# Mutating a nanobody against a GntR family regulator

The starting design is a nanobody (VHH) of 115 residues. Its target is a DNA-binding GntR family transcriptional regulator from Nocardiopsaceae, or possibly one domain of it.

Target sequence: MAIDLDGPEFLRDQVAAILRGRISSGEYPPRRRIPPELELMDEFKVSRPTVRAALSILEAEGLIVTLRGKGRYVTGHLPPDANE

Starting nanobody: EVQLVESGGGLVQAGESLRLSCAASGSSDIILLWGWYRQPPGKQREGVAAILLNGNTKYAESVKGRFAISKANAKNTVYLQMNSLRPEDTAVYYCKVNTLSGEYWGQGTQVTVSS

Backbone model:
């Protein structure tokens, strides 16, 4: 999946969708850390605020949590209104 | 290693309330998520409620507005307040935690709601 600068979706939503897919597929396994912000910025060629906004969406959905000084970790929770 | 002990199940009439508790003991590993799951008779286990490390709560649509999850960090305990119970809430209820080191389940507590 790739970022579409000309598409109707905000960049934060596009990044969130890609990362959500990685969590659901197990590319980012439960209880493990996801890549740091700088690595995601480089991969997607987007700003730090865009990455942070995408990560905030995932955290609000319950898919990740932030551990201070350690990074962001996959919780293992699936959203309750899908097939959870 | 984390050990989980559920309590608070039982037999109640439709419309009544129960409060489940799940006490965690053992390793001081970081808990990313506390979850309540249930297995109705003859059905697959399903998610009911979760509370995350950051305090956010999530609920299955079928229990929203009736059930409430909360935690007491000082007691290392999570609660599930179940109000307006219905016969379809009848299940074995399981506590689960996801920690940095693993996924741990309680042995379950029976909740039976008669009409």
């Amino acid at each position: 999946m790739a970022i579409d600068l000309d598409g109707p979706e905000f960049l934060r939503d596009q990044v969130a969708a890609i990362l959500r897919g990685r969590i659901s597929s197990g590319e980012y396994p439960p209880r493990r850390r996801i890549p740091p912000e700088l690595e995601l910025m480089d991969e997607f060629k987007v700003s730090r605020p865009t990455v942070r906004a995408a990560l905030s969406i995932l955290e609000a959905e319950g898919l990740i949590v932030t551990l201070r000084g350690k990074g962001r970790y996959v919780t293992g929770h699936l959203p309750p209104d899908a097939n959870e | 290693e984390v050990q989980l002990v559920e309590s608070g199940g039982g037999l109640v009439q439709a419309g009544e309330s129960l409060r489940l508790s799940c006490a965690a003991s053992g390793s001081s590993d970081i808990i990313l998520l506390w979850g309540w799951y249930r297995q109705p008779p003859g059905k697959q286990r399903e998610g009911v409620a979760a509370i995350l490390l950051n305090g956010n709560t999530k609920y299955a649509e079928s229990v929203k507005g009736r059930f409430a999850i909360s935690k007491a960090n000082a007691k290392n305990t999570v609660y599930l307040q179940m109000n307006s119970l219905r016969p379809e809430d009848t299940a074995v209820y399981y506590c689960k935690v996801n920690t940095l080191s693993g996924e741990y389940w309680g042995q379950g507590t029976q909740v039976t709601v008669s009409s």

Residues are numbered sequentially along each chain, not by an antibody scheme. All structures and binding effects here come from computation, and none from experiment.

In CDR1, the nanobody's Ile30 and Leu32 rest on the target's strand residue Leu67, with Leu32 also reaching Arg31, Val65 and Tyr73, while Leu33 lies against the target's Thr75 and His77. In CDR2, Leu52 and Leu53 cover the target's Val65, and Asn54 and Lys58 hydrogen-bond to its helix at Glu59 and Ala60. In CDR3, Asn98 meets the target's Arg31 and Thr75, and Leu100 its Leu67 and Tyr73.

Each mutant is made from, and compared with, the best design so far, called the incumbent.

## 1. L33W

What happens when Leu33 in CDR1 becomes tryptophan?

Result: Predicted affinity is much higher, and L33W is carried forward. Where leucine touches the target's Thr75 and His77, tryptophan hydrogen-bonds to the Thr75 backbone and lies against Thr75, Leu78 and Pro79. The pose shifts: the binder's Tyr37 and Ala50 reach the target's Pro79 and Ile30 reaches Lys70, while Leu53 leaves the strand. A broad ring that can also donate a hydrogen bond seems well suited to this target loop.

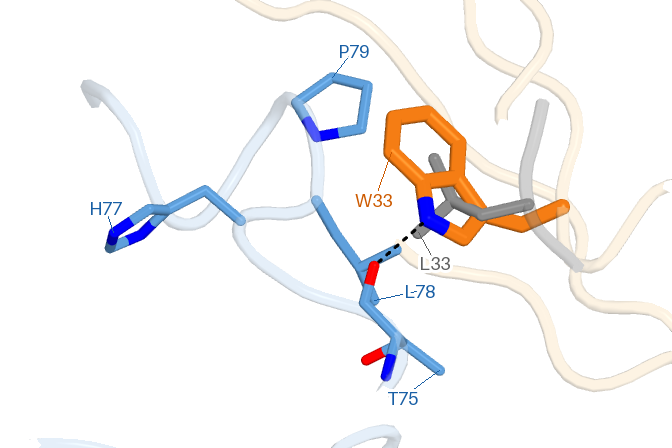
L33W with target Thr75, His77, Leu78 and Pro79, showing the old side chain in gray, the new in orange and target residues in blue. In every panel, a dashed line is a polar contact in that particular model; a bond that most other predictions lack is treated as absent in the text.

## 2. N56V

How does valine fare in place of Asn56 in CDR2?

Result: The mutation is predicted to be neutral and is not kept. Asparagine only grazes the target's Glu59 and Ala60, and valine does the same, adding Gly62. Such light contact probably leaves little to gain from a hydrophobic group.

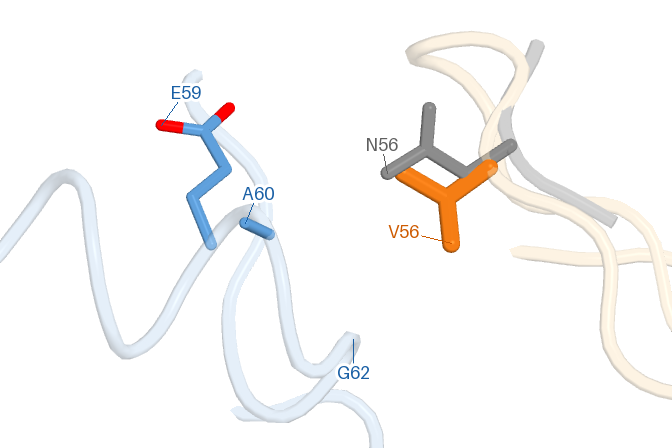
N56V beside target Glu59, Ala60 and Gly62.

## 3. L100F

What follows from exchanging Leu100 in CDR3 for phenylalanine?

Result: The modelled interface deteriorates sharply, so Leu100 stays. Both side chains lie against the target's Leu67 and Tyr73. However, the binder's Ile30 loses the target's Lys70, Leu32 loses Leu67, and Glu103 loses its salt bridge to Arg31. The rigid ring may fit only by displacing its neighbors.

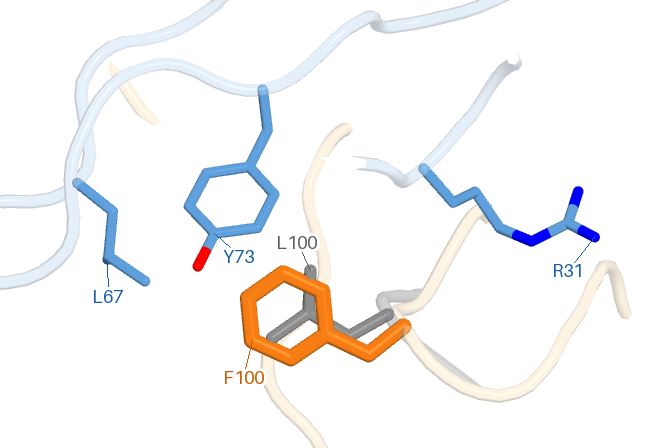
L100F with target Arg31, Leu67 and Tyr73.

## 4. L100Y

And tyrosine at the same position?

Result: L100Y is predicted to weaken binding greatly and is discarded. The mutant cannot be placed reliably on the target, so its contacts are unknown. Taken with phenylalanine, it suggests that the space by the target's Leu67 and Tyr73 suits a branched aliphatic chain better than a ring.

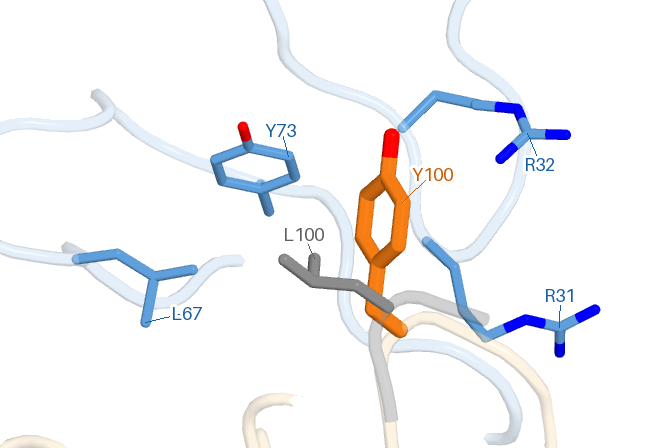
L100Y near target Arg31, Arg32, Leu67 and Tyr73.

## 5. S101E

What does a negative charge do in place of Ser101 in CDR3?

Result: Predicted affinity is essentially unchanged, and the incumbent stands. Glutamate, like serine, only brushes the target's Arg31. No salt bridge forms, so an opposite charge nearby is apparently not enough.

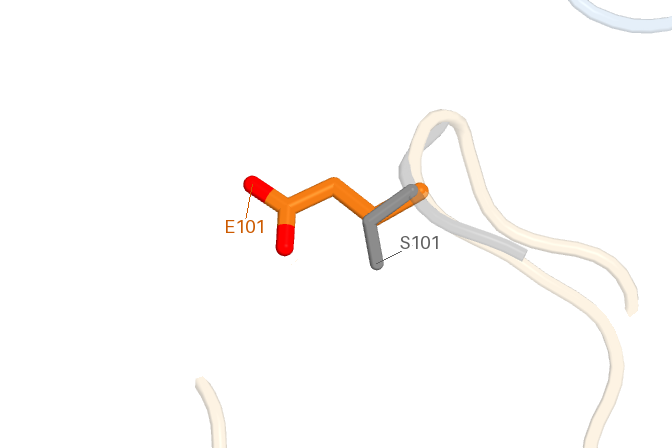
S101E, with no target residue close enough to be drawn.

## 6. E103D

What if Glu103 in CDR3 is shortened to aspartate?

Result: The change is predicted to be neutral, and Glu103 remains. The salt bridge to the target's Arg31 disappears, and aspartate sits near the like-charged target Glu84, which the binder's Trp105 now touches. Either that new contact compensates or the bridge contributes little.

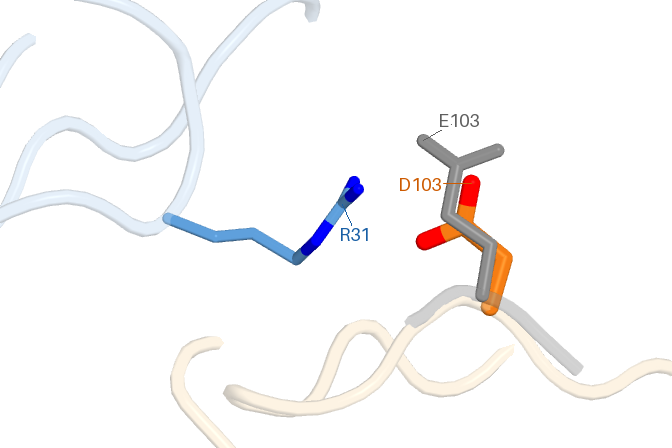
E103D with target Arg31.

## 7. W33T and N98Q

How do threonine at 33 in CDR1 and glutamine at 98 in CDR3 perform together?

Result: Predicted affinity is lower, and neither is kept. Threonine still touches the target's Thr75 and Leu78 but lacks tryptophan's hydrogen bond and its contact with Pro79. Residue 98 leaves the target's Arg31 to bond with the backbone of Gly76 and His77. Losing the ring is a plausible cause, but this mutant cannot separate the two mutations.

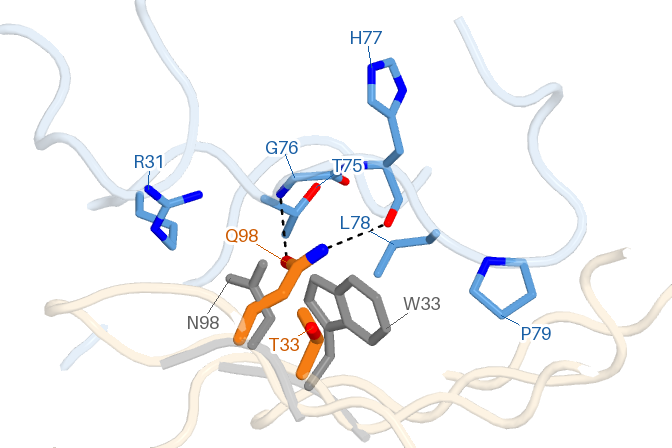
W33T and N98Q with target Arg31, Thr75, Gly76, His77, Leu78 and Pro79.

## 8. A50K

What is the effect of lysine in place of Ala50 in CDR2?

Result: A50K is predicted to be strongly deleterious and is dropped. Alanine's methyl group rests on the target's Pro79, whereas the mutant has no dependable pose. A long, charged chain probably finds little room against this nonpolar stretch of loop.

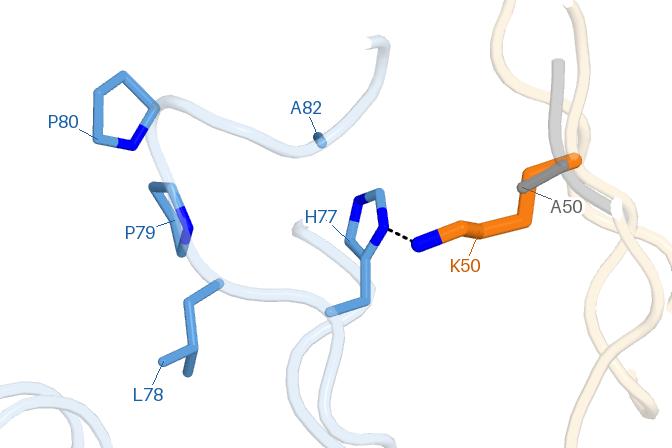
A50K near target His77, Leu78, Pro79, Pro80 and Ala82.

## 9. A50I

How does isoleucine compare at position 50?

Result: Predicted affinity is far lower, so Ala50 stays. Isoleucine touches the target's Leu78 instead of Pro79. Since a charged and a hydrophobic replacement both fare badly, size is the likely shared problem.

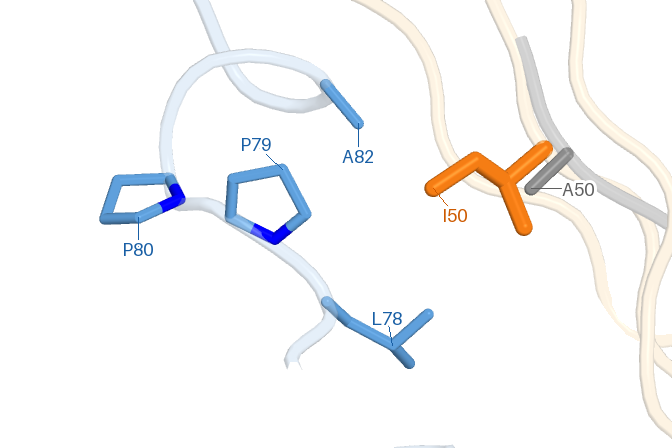
A50I with target Leu78, Pro79, Pro80 and Ala82.

## 10. L52F

What happens if Leu52 in CDR2 becomes phenylalanine?

Result: The mutation is predicted to weaken binding severely, and the incumbent holds. Leucine sits among the target's Gly62, Val65 and Leu78, while the mutant's position on the target is uncertain. The ring may be too bulky for that space.

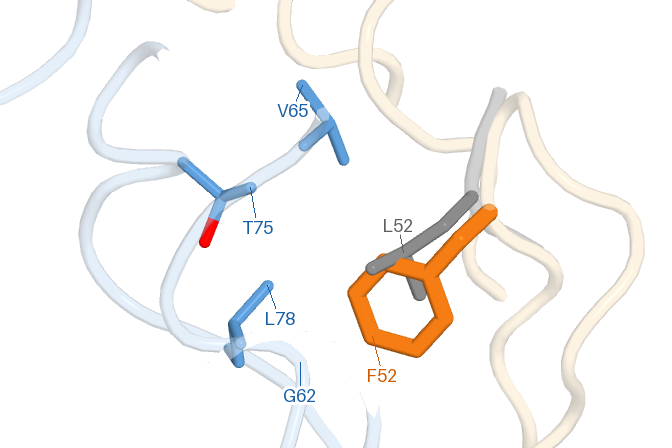
L52F near target Gly62, Val65, Thr75 and Leu78.

## 11. L52T

And threonine at position 52?

Result: The modelled interface improves, and this mutant becomes the incumbent. Of leucine's partners, threonine keeps only the target's Val65. However, the binder's Leu53 and Asn54 now also rest on Val65, and Asn54 lies against the target's Glu59. A smaller side chain seems to let CDR2 settle onto the strand. The gain comes even though the binder's Glu103 loses its salt bridge to the target's Arg31.

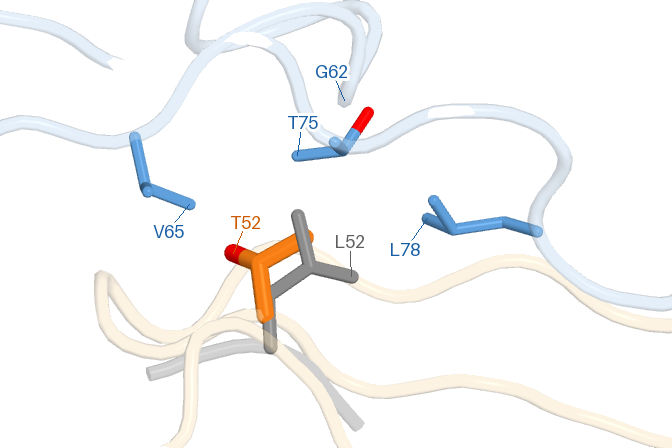
L52T with target Gly62, Val65, Thr75 and Leu78.

## 12. Y59F

What comes of turning Tyr59 in CDR2 into phenylalanine?

Result: Predicted affinity holds about level, and the incumbent is unchanged. Either ring only skims the target's Pro80, so the hydroxyl appears dispensable. The binder's Asn54 loses its hydrogen bond to the target's Glu59 at no evident cost.

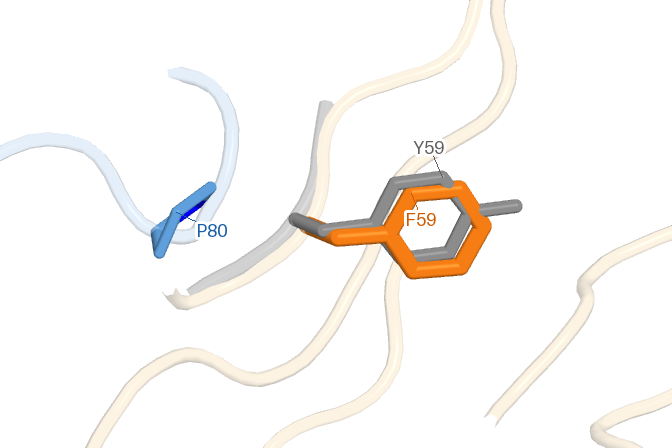
Y59F beside target Pro80.

## 13. L32W

How does tryptophan perform in place of Leu32 in CDR1?

Result: L32W is predicted to be highly deleterious and is set aside. Leucine nestles among the target's Arg31, Val65 and Leu67, but no trustworthy pose emerges with tryptophan. The site may already be well filled, leaving no room for a double ring.

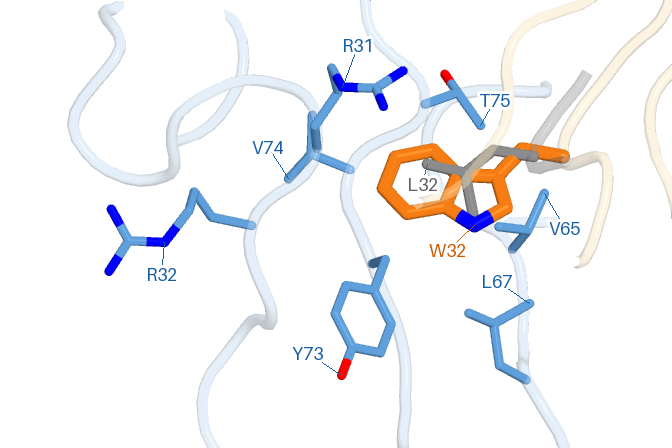
L32W near target Arg31, Val65, Leu67 and Tyr73.

## 14. L32E and E103H

What about glutamate at 32 in CDR1 with histidine at 103 in CDR3?

Result: Predicted affinity is much lower, and both are discarded. The mutant cannot be positioned with confidence. In the incumbent, Glu103 has no lasting target contact, so suspicion falls on putting a charge beside the target's hydrophobic Val65 and Leu67. Neither mutation is tested alone, so that remains an inference.

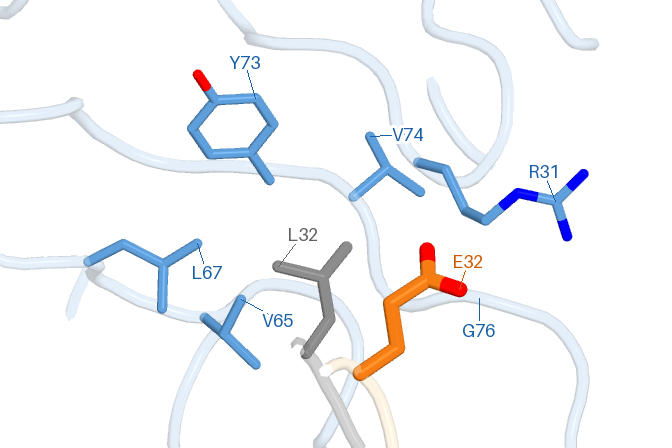
L32E near target Arg31, Val65, Leu67 and Tyr73.

## 15. L53R and Y59W

What results from arginine at 53 and tryptophan at 59, both in CDR2?

Result: Together they are predicted to be neutral, and neither is carried forward. Arginine keeps leucine's contact with the target's Leu67, perhaps through its aliphatic stem, but loses Val65. Tryptophan, like tyrosine, hardly reaches the target's Pro80. Both positions look tolerant, although opposing effects could cancel.

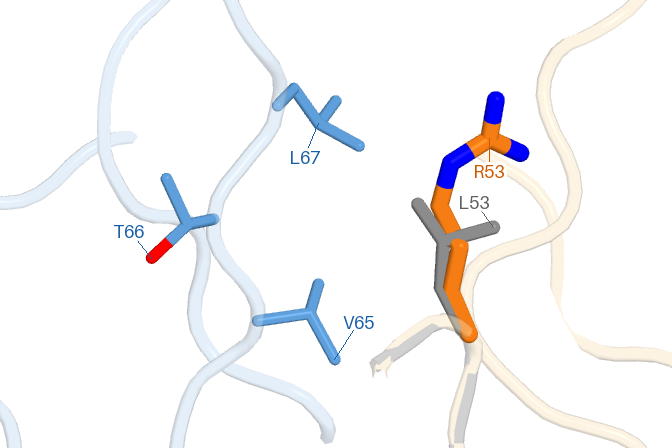
L53R with target Val65, Thr66 and Leu67.

## 16. L53I and Y59F

What results from isoleucine at 53 and phenylalanine at 59?

Result: The pair is predicted to strengthen binding, and both join the incumbent. Isoleucine covers the target's Val65 and Leu67 as leucine does, and residue 59 still only skims Pro80. The binder's Asn54 gains contact with the target's Thr66 and loses its hydrogen bond to Glu59. Because Y59F alone is neutral on the same incumbent, L53I is the likelier source of the gain. Its branch near the backbone may seat the loop better on the strand.

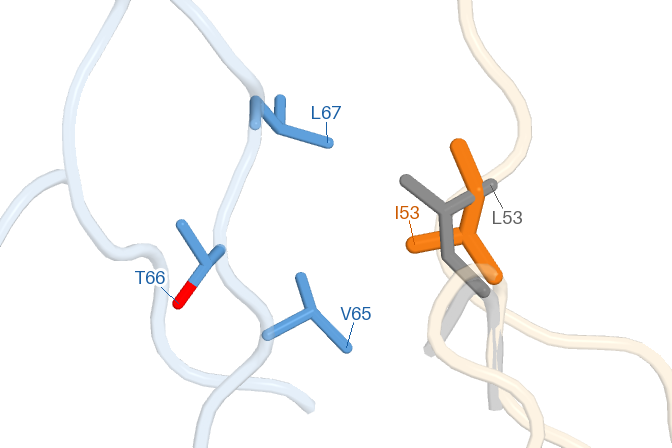
L53I with target Val65, Thr66 and Leu67.

## 17. I53Y and K58V

How does CDR2 respond to tyrosine at 53 and valine at 58?

Result: The modelled interface deteriorates, so the incumbent stands. Tyrosine retains the contacts with the target's Val65 and Leu67. Valine keeps lysine's contact with the target's Leu78 and adds Pro80, but cannot form its salt bridge to Asp81. The lost charge pair may be responsible, though tyrosine could also contribute.

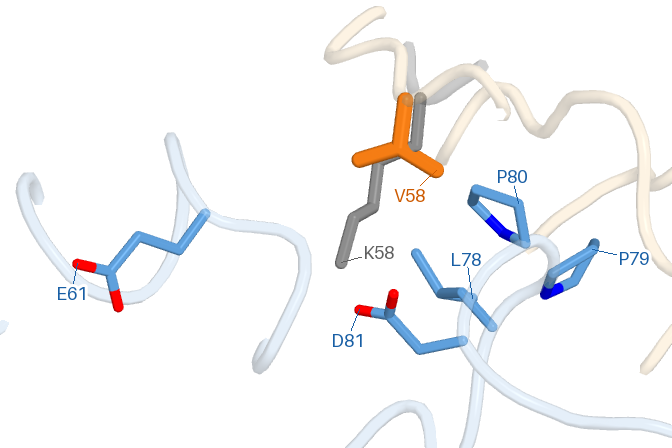
K58V with target Glu61, Leu78, Pro79, Pro80 and Asp81.

## 18. W33I

What happens when Trp33 in CDR1 becomes isoleucine?

Result: Predicted affinity is lower, and Trp33 is retained. Isoleucine touches only the target's Thr75, giving up the hydrogen bond and the contacts with Leu78 and Pro79. The binder's Ala50 and Lys58 also lose the target's Leu78. Its Asn98 now bonds to the Thr75 backbone, apparently without making up the loss. As with leucine and threonine, a smaller side chain seems unable to span this loop.

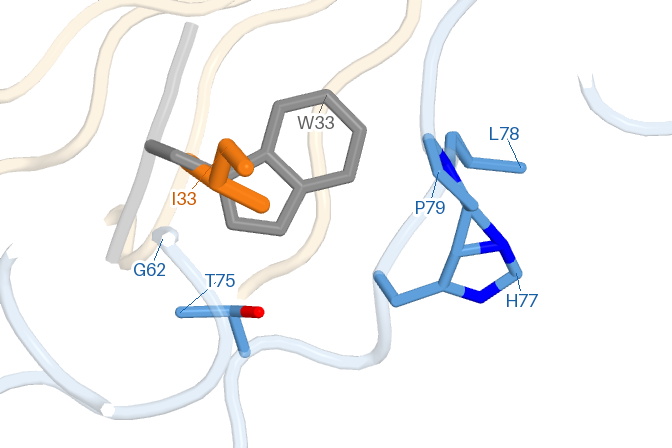
W33I with target Gly62, Thr75, His77, Leu78 and Pro79.

## 19. K58S

What does serine do in place of Lys58 in CDR2?

Result: K58S is predicted to weaken binding and is not kept. Serine hydrogen-bonds to the backbone of the target's Pro79 but gives up lysine's contact with Leu78 and its salt bridge to Asp81. The binder's Asn54 also loses the target's Thr66. Both the valine and serine mutants lack the salt bridge, which suggests that a long, positive side chain matters here.

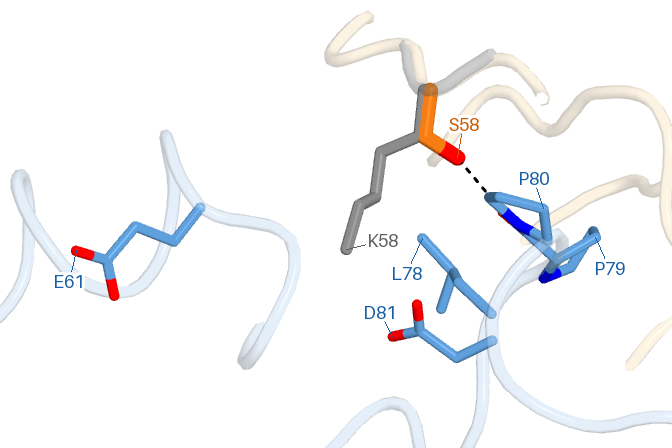
K58S with target Glu61, Leu78, Pro79, Pro80 and Asp81.

## The final design

The best design is mutant 16, carrying L33W, L52T, L53I and Y59F. Its predicted affinity is much higher than that of the start, and its interface is modelled with confidence.

Final nanobody: EVQLVESGGGLVQAGESLRLSCAASGSSDIILWWGWYRQPPGKQREGVAAITINGNTKFAESVKGRFAISKANAKNTVYLQMNSLRPEDTAVYYCKVNTLSGEYWGQGTQVTVSS

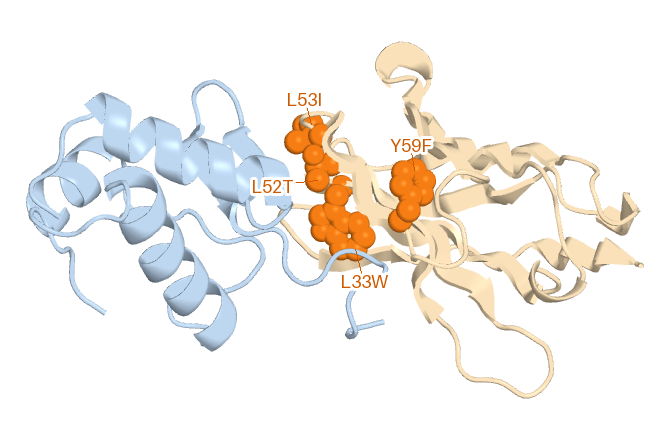
The whole final complex, with the target in pale blue, the binder in pale orange and side chains that differ from the start as orange spheres.

## What this target wants from a binder

The predictions favor covering two neighboring surfaces. On the target's strand patch of Val65, Leu67 and Tyr73, they favor branched aliphatic side chains: leucine at binder positions 32 and 100 and isoleucine at 53, with a small threonine at 52 beside them.

On the target's loop from Thr75 to Asp81, they favor tryptophan at binder position 33 for both packing and a backbone hydrogen bond, a compact alanine at 50 against Leu78 and Pro79, and lysine at 58 to pair with Asp81.

The models argue against aromatic rings at binder positions 32, 52 and 100, larger residues at 50, smaller ones at 33, loss of the lysine at 58 and, less certainly, a charge at 32. The substitutions tried singly at 56, 59, 101 and 103 make little predicted difference.